Scientist: How can an antibody suit a site where hydrophobic side chains and exposed backbone lie among charges of both signs? The target is a DUF2203 domain-containing protein from an Acidobacteriota bacterium.

Its sequence is: MADSAAADKKRFTYDEAVRLLPEVRRITDAAYRAVDSASAEASTTEQAQAQVEALVTRWAQDVMALGLEVKGLWLVDFDSGSGYYCWQYPEEGLQFFHTYEEGFRGRTRIH

The starting Fv is: VH: EVQLQQSGPELVKPGASVKISCKASGYLKFVSDSNWMKQSPEKSLEWIGEIDTKKGITTDNQKFKAKATLTVDKSSSTAYMQLKSLTSEDSAVYYCARSQIHYWGQGTSVTVSS VL: DIVLTQSPASLAVSLGQRATISCRASESVTDGDISYLQWYQQKPGQPPKVLIYAASKLASGVPARFSGSGSGTDFSLNIHPVEEDDIAMYFCQQDFHVPVTFGGGTKLEIK

Structure prediction before any mutation:
Amino acid sequence: MADSAAADKKRFTYDEAVRLLPEVRRITDAAYRAVDSASAEASTTEQAQAQVEALVTRWAQDVMALGLEVKGLWLVDFDSGSGYYCWQYPEEGLQFFHTYEEGFRGRTRIH
Amino acid sequence: EVQLQQSGPELVKPGASVKISCKASGYLKFVSDSNWMKQSPEKSLEWIGEIDTKKGITTDNQKFKAKATLTVDKSSSTAYMQLKSLTSEDSAVYYCARSQIHYWGQGTSVTVSS
Amino acid sequence: DIVLTQSPASLAVSLGQRATISCRASESVTDGDISYLQWYQQKPGQPPKVLIYAASKLASGVPARFSGSGSGTDFSLNIHPVEEDDIAMYFCQQDFHVPVTFGGGTKLEIK
């Protein structure tokens, strides 16, 4: 059986990405707050690192399960087929796009 | 614990090439960017470029476009940078970084001896 | 290219005092409320460590005595109170436009 690679290459229209953004925001907000709490409550650096590692790994897996790509904490990309709609927590909406070649730093505002 | 492991130091002659590896572990295996930086002996930092670890597409600093080639091996979660036609000006410590340059490898010293 | 000019190049401060490091960008690195400006600490023989991202947000595990402020073209890193562990080089970095650029660095020493 072929791997799920085809499912990992989900392509989004702008409208599809906007429609999914509320769930992405919810998942990301929960992870962001959990990481913040784990850092504040940890009594040692090793404890903090272990807790944060588990939380960010779970977040990355959840985001990728929705077909998105992870660029960093807390930055995700929606692959459009010609570039990425990019969203970084806690941005209010899906406001930025960049081509594959220009990269995140070449992104421009959509609205 | 170090989540980006770079290959060891290189001592090479002018005109040679070197290939530096950067293996990601943990959360960083999932991150789709890998950035590369040069730090010269005067401690200035320069960005070389970024490779998208999923698509293999690069965004290059024009200053380094002829000098550095970025590649990725998805199956081993390892990014590579090849430096070619080395001169003494290329002697530096080279770093990989991921997650919008938040997490850095330990660095790879390259010394080009005349 | 966006040039980042740090000042001072070197700074000596007594334990417990405040250290302030300035970073001036040749062009704005702010879009709306988001500033694409980071601060890093680097100790000899070690890679840089992120302290502040988005101009003012404290990275996980970084002590609260580090803080960042500013927008547009003018940014500051503050360390208060300065501790022995803070002896290091400090760099600002912009991630707004390609190429990514770094400031020239500021060396912090204890008097």

Colleague: All structures and outcomes here are computed, not measured, and real binding may differ. Numbering runs sequentially along each chain. I label antibody residues heavy or light; unlabelled numbered residues are the target's.

Scientist: Is heavy p.Gln100Tyr, in CDR-H3, likely to hurt the interaction?

Colleague: Yes, it is predicted to hurt. Glutamine hydrogen-bonds to the Lys71 backbone and rests against Leu75. Tyrosine keeps Leu75 and reaches Phe104 but loses the bond. I infer that a large, rigid ring fits poorly here.

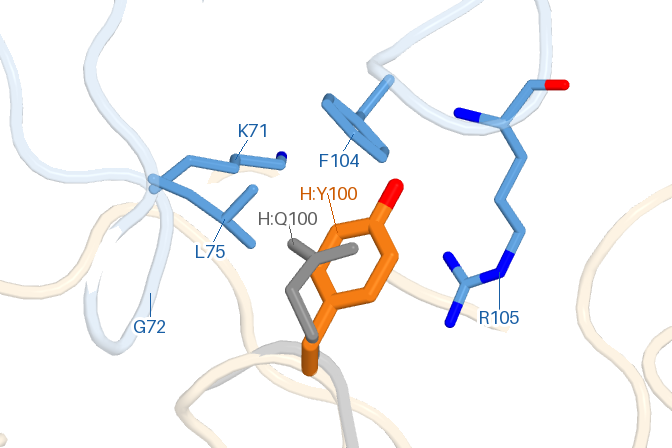
Heavy p.Gln100Tyr, with the old side chain gray, the new one orange, and target residues including Lys71, Leu75 and Phe104 blue. Only one of the repeated predictions is pictured each time, with dashes for its possible hydrogen bonds; some don't hold up in repeat predictions, and the text doesn't count them.

Scientist: Estimate whether heavy p.Ser32Trp with light p.Gly32Tyr and p.Asp95Glu improves, impairs or maintains binding.

Colleague: It likely impairs binding greatly, by this prediction. Heavy Ser32, in CDR-H1, bonds to the Val70 backbone through both its own backbone and its hydroxyl. Tryptophan trades the hydroxyl bond for contact with Met64 and Glu69. Light Tyr32 leans on Arg109, and light Glu95 keeps the salt bridge to Arg105. I suspect the tryptophan, though this design doesn't isolate it.

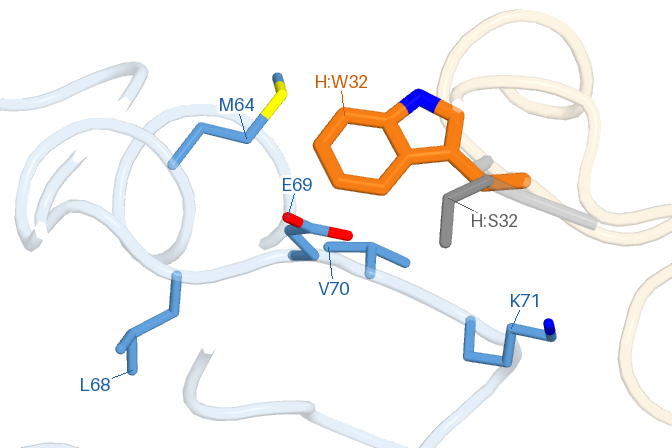
Heavy p.Ser32Trp beside target Met64, Glu69 and Val70.

Scientist: Does combining heavy p.Gly26Gln, p.Asp33Phe and p.Asp52Thr strengthen, weaken or preserve binding?

Colleague: It weakens it, by the computed estimate. Heavy Gln26 gains a hydrogen bond to Glu53, and heavy Phe33 lies against Lys71 as the aspartate does. In CDR-H2, however, threonine loses heavy Asp52's salt bridge to Lys71 and hydrogen bond to Tyr84. Removing two acids near a lysine may outweigh the gain.

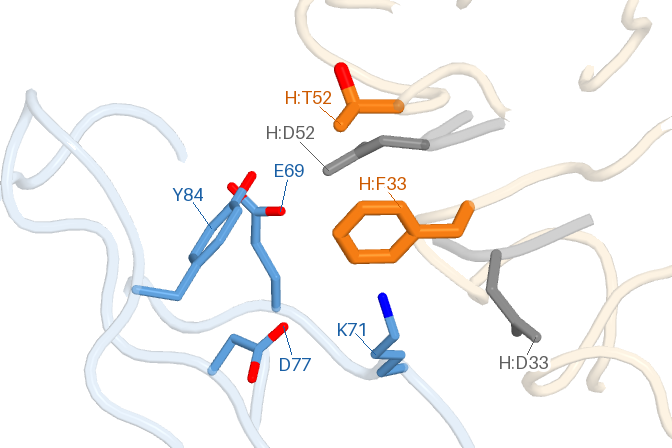
Heavy p.Asp33Phe and p.Asp52Thr near target Lys71 and Tyr84.

Scientist: True or false: with heavy p.Lys55Phe, heavy p.Gln100Trp and light p.Tyr36Glu, the antibody binds less well than the baseline.

Colleague: True, predicted binding is far weaker. Phenylalanine keeps heavy Lys55's contacts with Tyr84 and Tyr100 but cannot replace its salt bridges to Glu69 and Asp79. Heavy Trp100 reaches Phe104 and loses the Lys71 backbone bond. Light Glu36 turns a hydrogen bond with Arg107 into a salt bridge but leaves Phe104. Any of these losses could contribute.

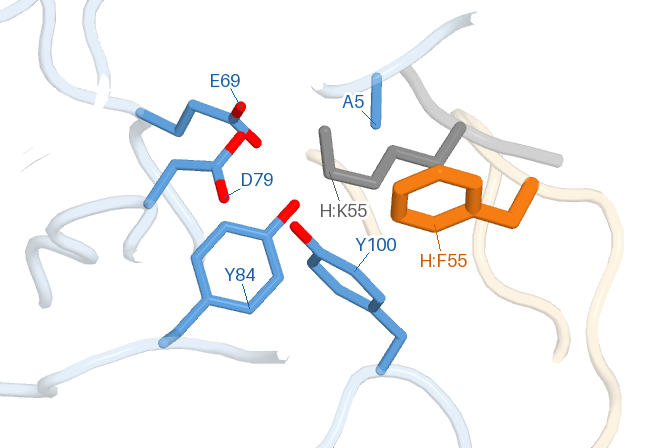
Heavy p.Lys55Phe among target Glu69, Asp79, Tyr84 and Tyr100.

Scientist: Should I prioritize heavy p.Ser32Tyr and p.Thr59Leu with light p.Tyr53Lys?

Colleague: No, expected binding falls. Heavy Tyr32 only grazes the target, without serine's bonds to Val70. Heavy Leu59 exchanges a bond to the Glu101 backbone for contact with Arg105, and the light framework lysine loses a faint touch on target Tyr32. Losing bonds to the target's backbone is a plausible cause.

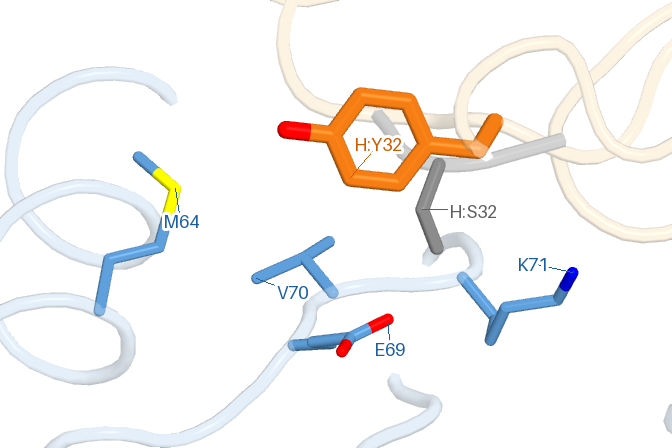
Heavy p.Ser32Tyr with target Met64, Val70 and Lys71.

Scientist: Would heavy p.Phe30Gly and p.Ser32Asp with light p.Gly32Phe hurt the interaction?

Colleague: Yes, severely, as modelled. Heavy Phe30 covers Ala60, Gln61 and Met64 on a helix, which glycine cannot do. Heavy Asp32 retains backbone pairing with Val70 but puts a negative charge near Glu69. Light Phe32 gains contact with Arg109, apparently too little to compensate.

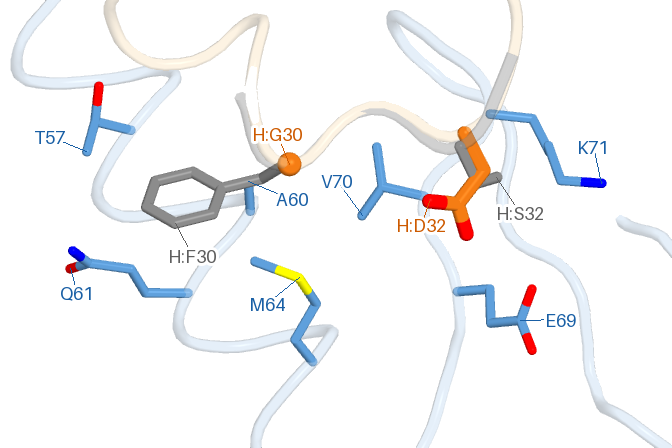
Heavy p.Ser32Asp and p.Phe30Gly facing target Ala60, Met64, Glu69 and Val70.

Scientist: What is your estimate for light p.Phe96Tyr, in CDR-L3: improved, impaired or maintained binding?

Colleague: Predicted binding improves, and this becomes the baseline. Phenylalanine only brushes Arg105, while tyrosine brushes Arg107 too. A hydroxyl may suit these polar neighbours, but such faint contacts don't explain the gain.

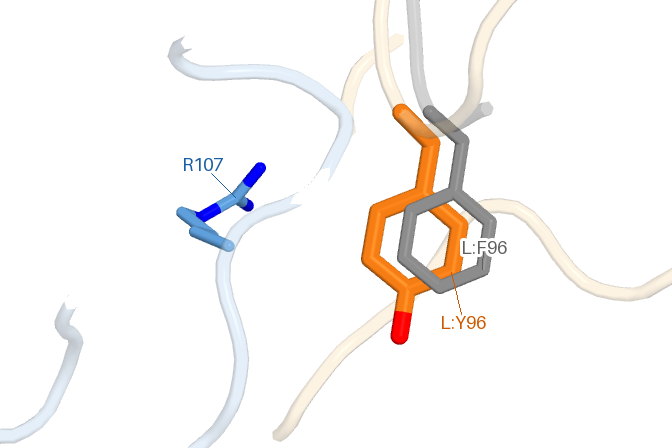
Light p.Phe96Tyr near target Arg107.

Scientist: Does heavy p.Val31Phe with light p.Ile34Gln strengthen, weaken or preserve binding?

Colleague: It strengthens it, by this prediction, and both mutations carry forward. Heavy Val31 touches Lys71, whereas the ring spreads over Val70, Gly72 and Leu73. Glycine's lack of a side chain may let it lie close. Nearby, heavy Tyr27 leaves Ala60 and Leu73 and settles against Glu53. Light Gln34 gives up isoleucine's contact with Glu91 and skims Gln88. The two contributions can't be separated.

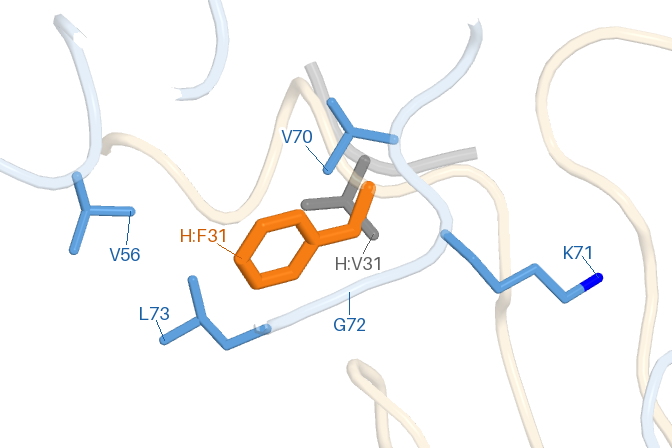
Heavy p.Val31Phe beside target Val70, Gly72 and Leu73.

Scientist: True or false: heavy p.Lys55Arg with light p.Gln34Thr and p.Asp95Asn binds less well than this baseline.

Colleague: True, in the prediction. Heavy Arg55 keeps the Asp79 salt bridge and hydrogen-bonds to Tyr84, but loses the bridge to Glu69. Light Thr34 makes no lasting contact. Light Asn95 holds Arg105 by a hydrogen bond in place of a salt bridge. Poorer charge pairing may be responsible.

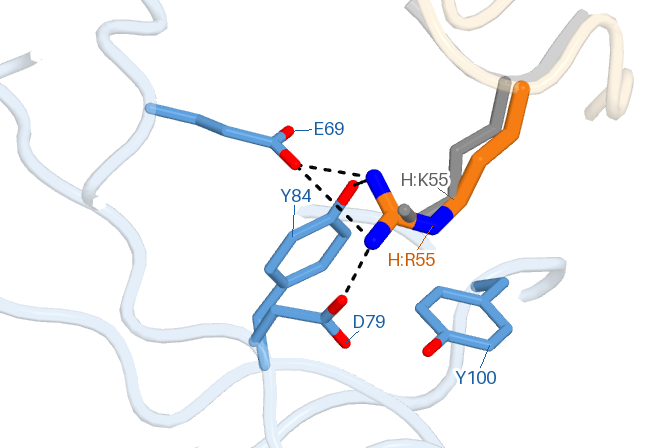
Heavy p.Lys55Arg among target Glu69, Asp79 and Tyr84.

Scientist: Should I prioritize heavy p.Phe30Tyr?

Colleague: There is no particular reason to: computed binding is about unchanged, so the baseline stays. Both rings cover Ala60 and Met64. Tyrosine adds a hydrogen bond to Gln61 and loses contact with Thr57, perhaps an even trade.

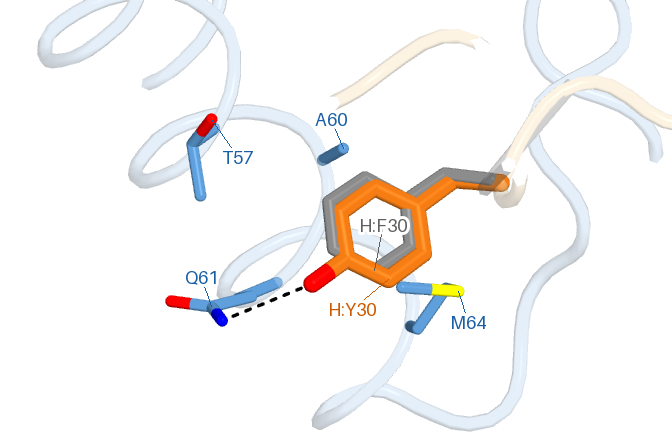
Heavy p.Phe30Tyr with target Thr57, Ala60, Gln61 and Met64.

Scientist: Is heavy p.Phe30Tyr together with heavy p.Gln100Leu and light p.Asp95Glu likely to hurt?

Colleague: No, it is predicted to help, and all three join the baseline. Heavy Tyr30 again bonds to Gln61, and light Glu95 preserves the Arg105 salt bridge. Heavy Gln100 by now only rests on Leu75, while leucine meets both Leu75 and Phe104. Heavy Ser32 also gains backbone pairing with Lys71.

Leucine may suit that hydrophobic patch without an aromatic ring's bulk. Since heavy Tyr30 alone changes little, the other mutations or the combination probably matter, but none earns sole credit.

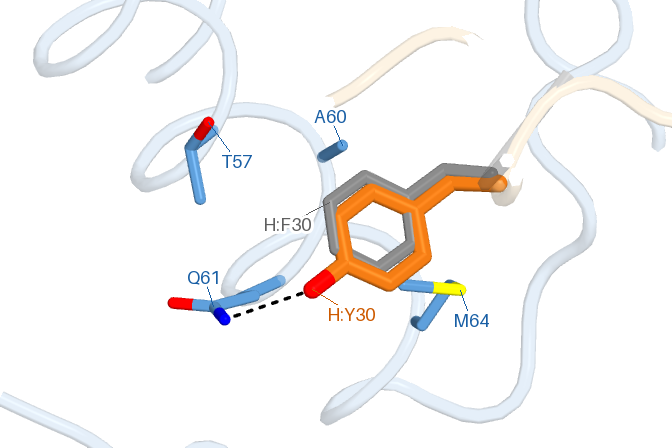
Heavy p.Phe30Tyr facing target Ala60, Gln61 and Met64.

Scientist: Estimate the effect on binding of heavy p.Lys55Arg with heavy p.Ile101Leu.

Colleague: Binding is expected to hold about level, and neither is kept. Arginine, like lysine, pairs with Asp79 and lies on Tyr100, while its contact with Tyr84 becomes a hydrogen bond. Either residue at heavy 101 scarcely reaches Arg105. Both swaps conserve the chemistry, which may explain the tolerance.

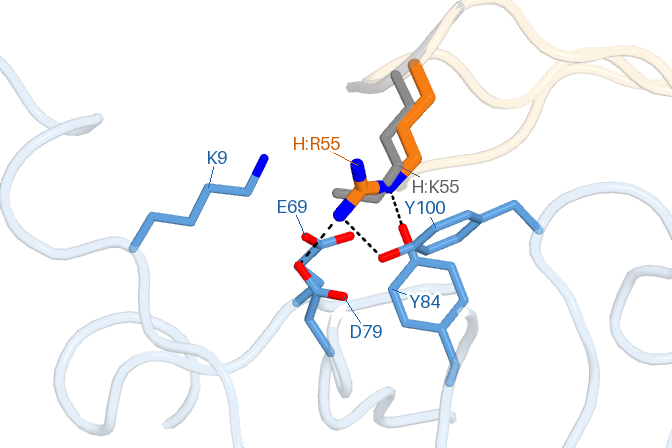
Heavy p.Lys55Arg near target Asp79, Tyr84 and Tyr100.

Scientist: Does heavy p.Tyr103Phe strengthen, weaken or preserve binding?

Colleague: It preserves it, as modelled, and the baseline keeps tyrosine. Either ring at this CDR-H3 position sits against Leu73, so the hydroxyl seems dispensable.

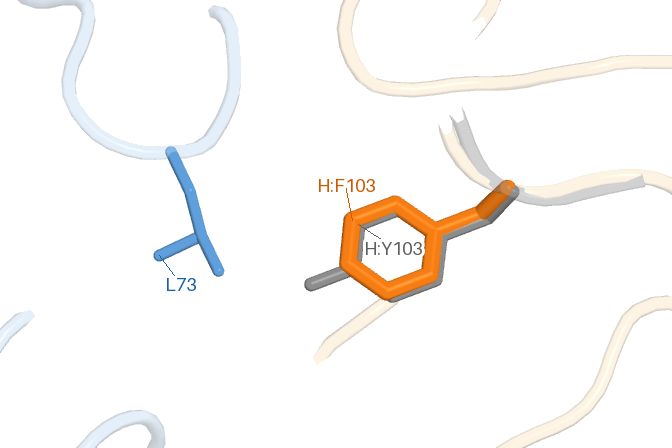
Heavy p.Tyr103Phe beside target Leu73.

Scientist: True or false: heavy p.Tyr27Glu and p.Ser32Phe with light p.Tyr36Gln binds less well than the baseline.

Colleague: True, predicted binding drops. Heavy Glu27 keeps contact with Val56 but sets an acid beside Glu53. Heavy Phe32 touches more of the target, yet of serine's hydrogen bonds retains only the backbone pairing with Val70. Light Gln36 stays on Phe104 but leaves Arg107 and bonds to Gln88. Repulsion and lost bonds could both contribute.

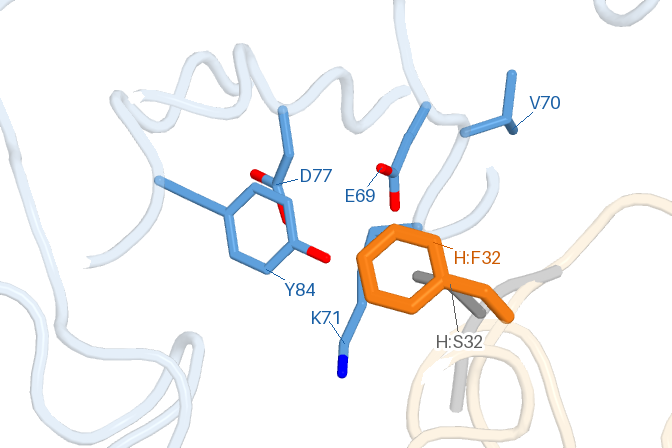
Heavy p.Ser32Phe among target Glu69, Val70, Lys71 and Tyr84.

Scientist: Should I prioritize heavy p.Ser32Trp on its own?

Colleague: No, computed binding falls. Tryptophan presses against Lys71 and Tyr84 and still makes a hydrogen bond to Val70, but the backbone-to-backbone pairing with Val70 and Lys71 disappears. Heavy Asp52 also loses its bond to Tyr84, and heavy Lys55 its bridge to Asp79. Here the mutation is isolated, and I infer that its bulk disturbs the close fit against the target's strand.

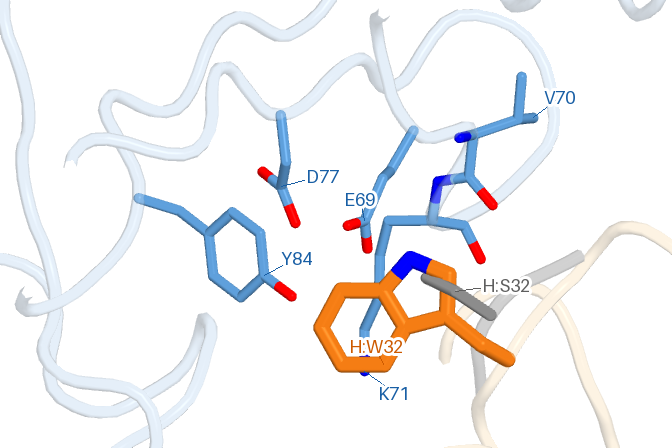
Heavy p.Ser32Trp with target Val70, Lys71 and Tyr84.

Scientist: Which design is best overall?

Colleague: The one carrying heavy p.Phe30Tyr, p.Val31Phe and p.Gln100Leu with light p.Ile34Gln, p.Asp95Glu and p.Phe96Tyr. It is predicted to bind far better than the start, with a confidently modelled interface.

Its sequence is: VH: EVQLQQSGPELVKPGASVKISCKASGYLKYFSDSNWMKQSPEKSLEWIGEIDTKKGITTDNQKFKAKATLTVDKSSSTAYMQLKSLTSEDSAVYYCARSLIHYWGQGTSVTVSS VL: DIVLTQSPASLAVSLGQRATISCRASESVTDGDQSYLQWYQQKPGQPPKVLIYAASKLASGVPARFSGSGSGTDFSLNIHPVEEDDIAMYFCQQEYHVPVTFGGGTKLEIK

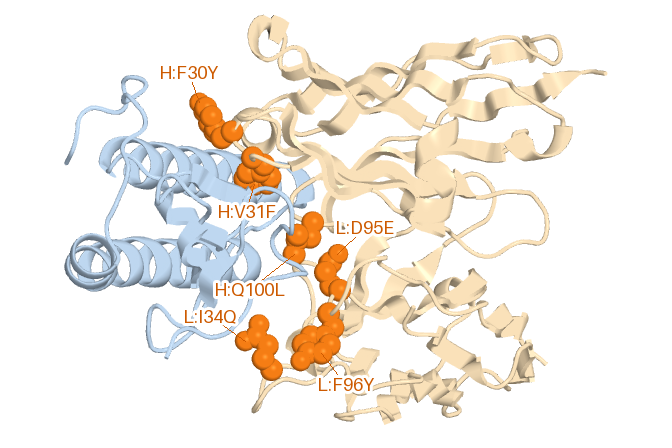
The whole final complex, with the target pale blue, the antibody pale orange and side chains that differ from the start as orange spheres.

Scientist: What does this target want from a binder?

Colleague: The predictions favor a small serine at heavy 32, bonded to the backbone of Val70 and Lys71. Beside it they favor aromatic rings, at heavy 30 against Ala60 and Met64 and at heavy 31 across Val70 to Leu73. Leucine suits heavy 100, against Leu75 and Phe104, though support for heavy Phe31 and Leu100 comes only from combined mutations.

Around that core, the favored designs pair charges: lysine or arginine at heavy 55 for Asp79, and acids at heavy 50 and light 95 for Arg105. They keep heavy Asp52 bonded to Tyr84 and light Tyr36 against Phe104 and Arg107, and have tyrosine at light 96.

The predictions argue against aromatic rings at heavy 32 or 100 and, less directly, against stripping the ring from heavy 30, removing paired charges, or adding acids beside Glu53 or Glu69. Extra contact seems a poor bargain when it costs the backbone pairing along the strand.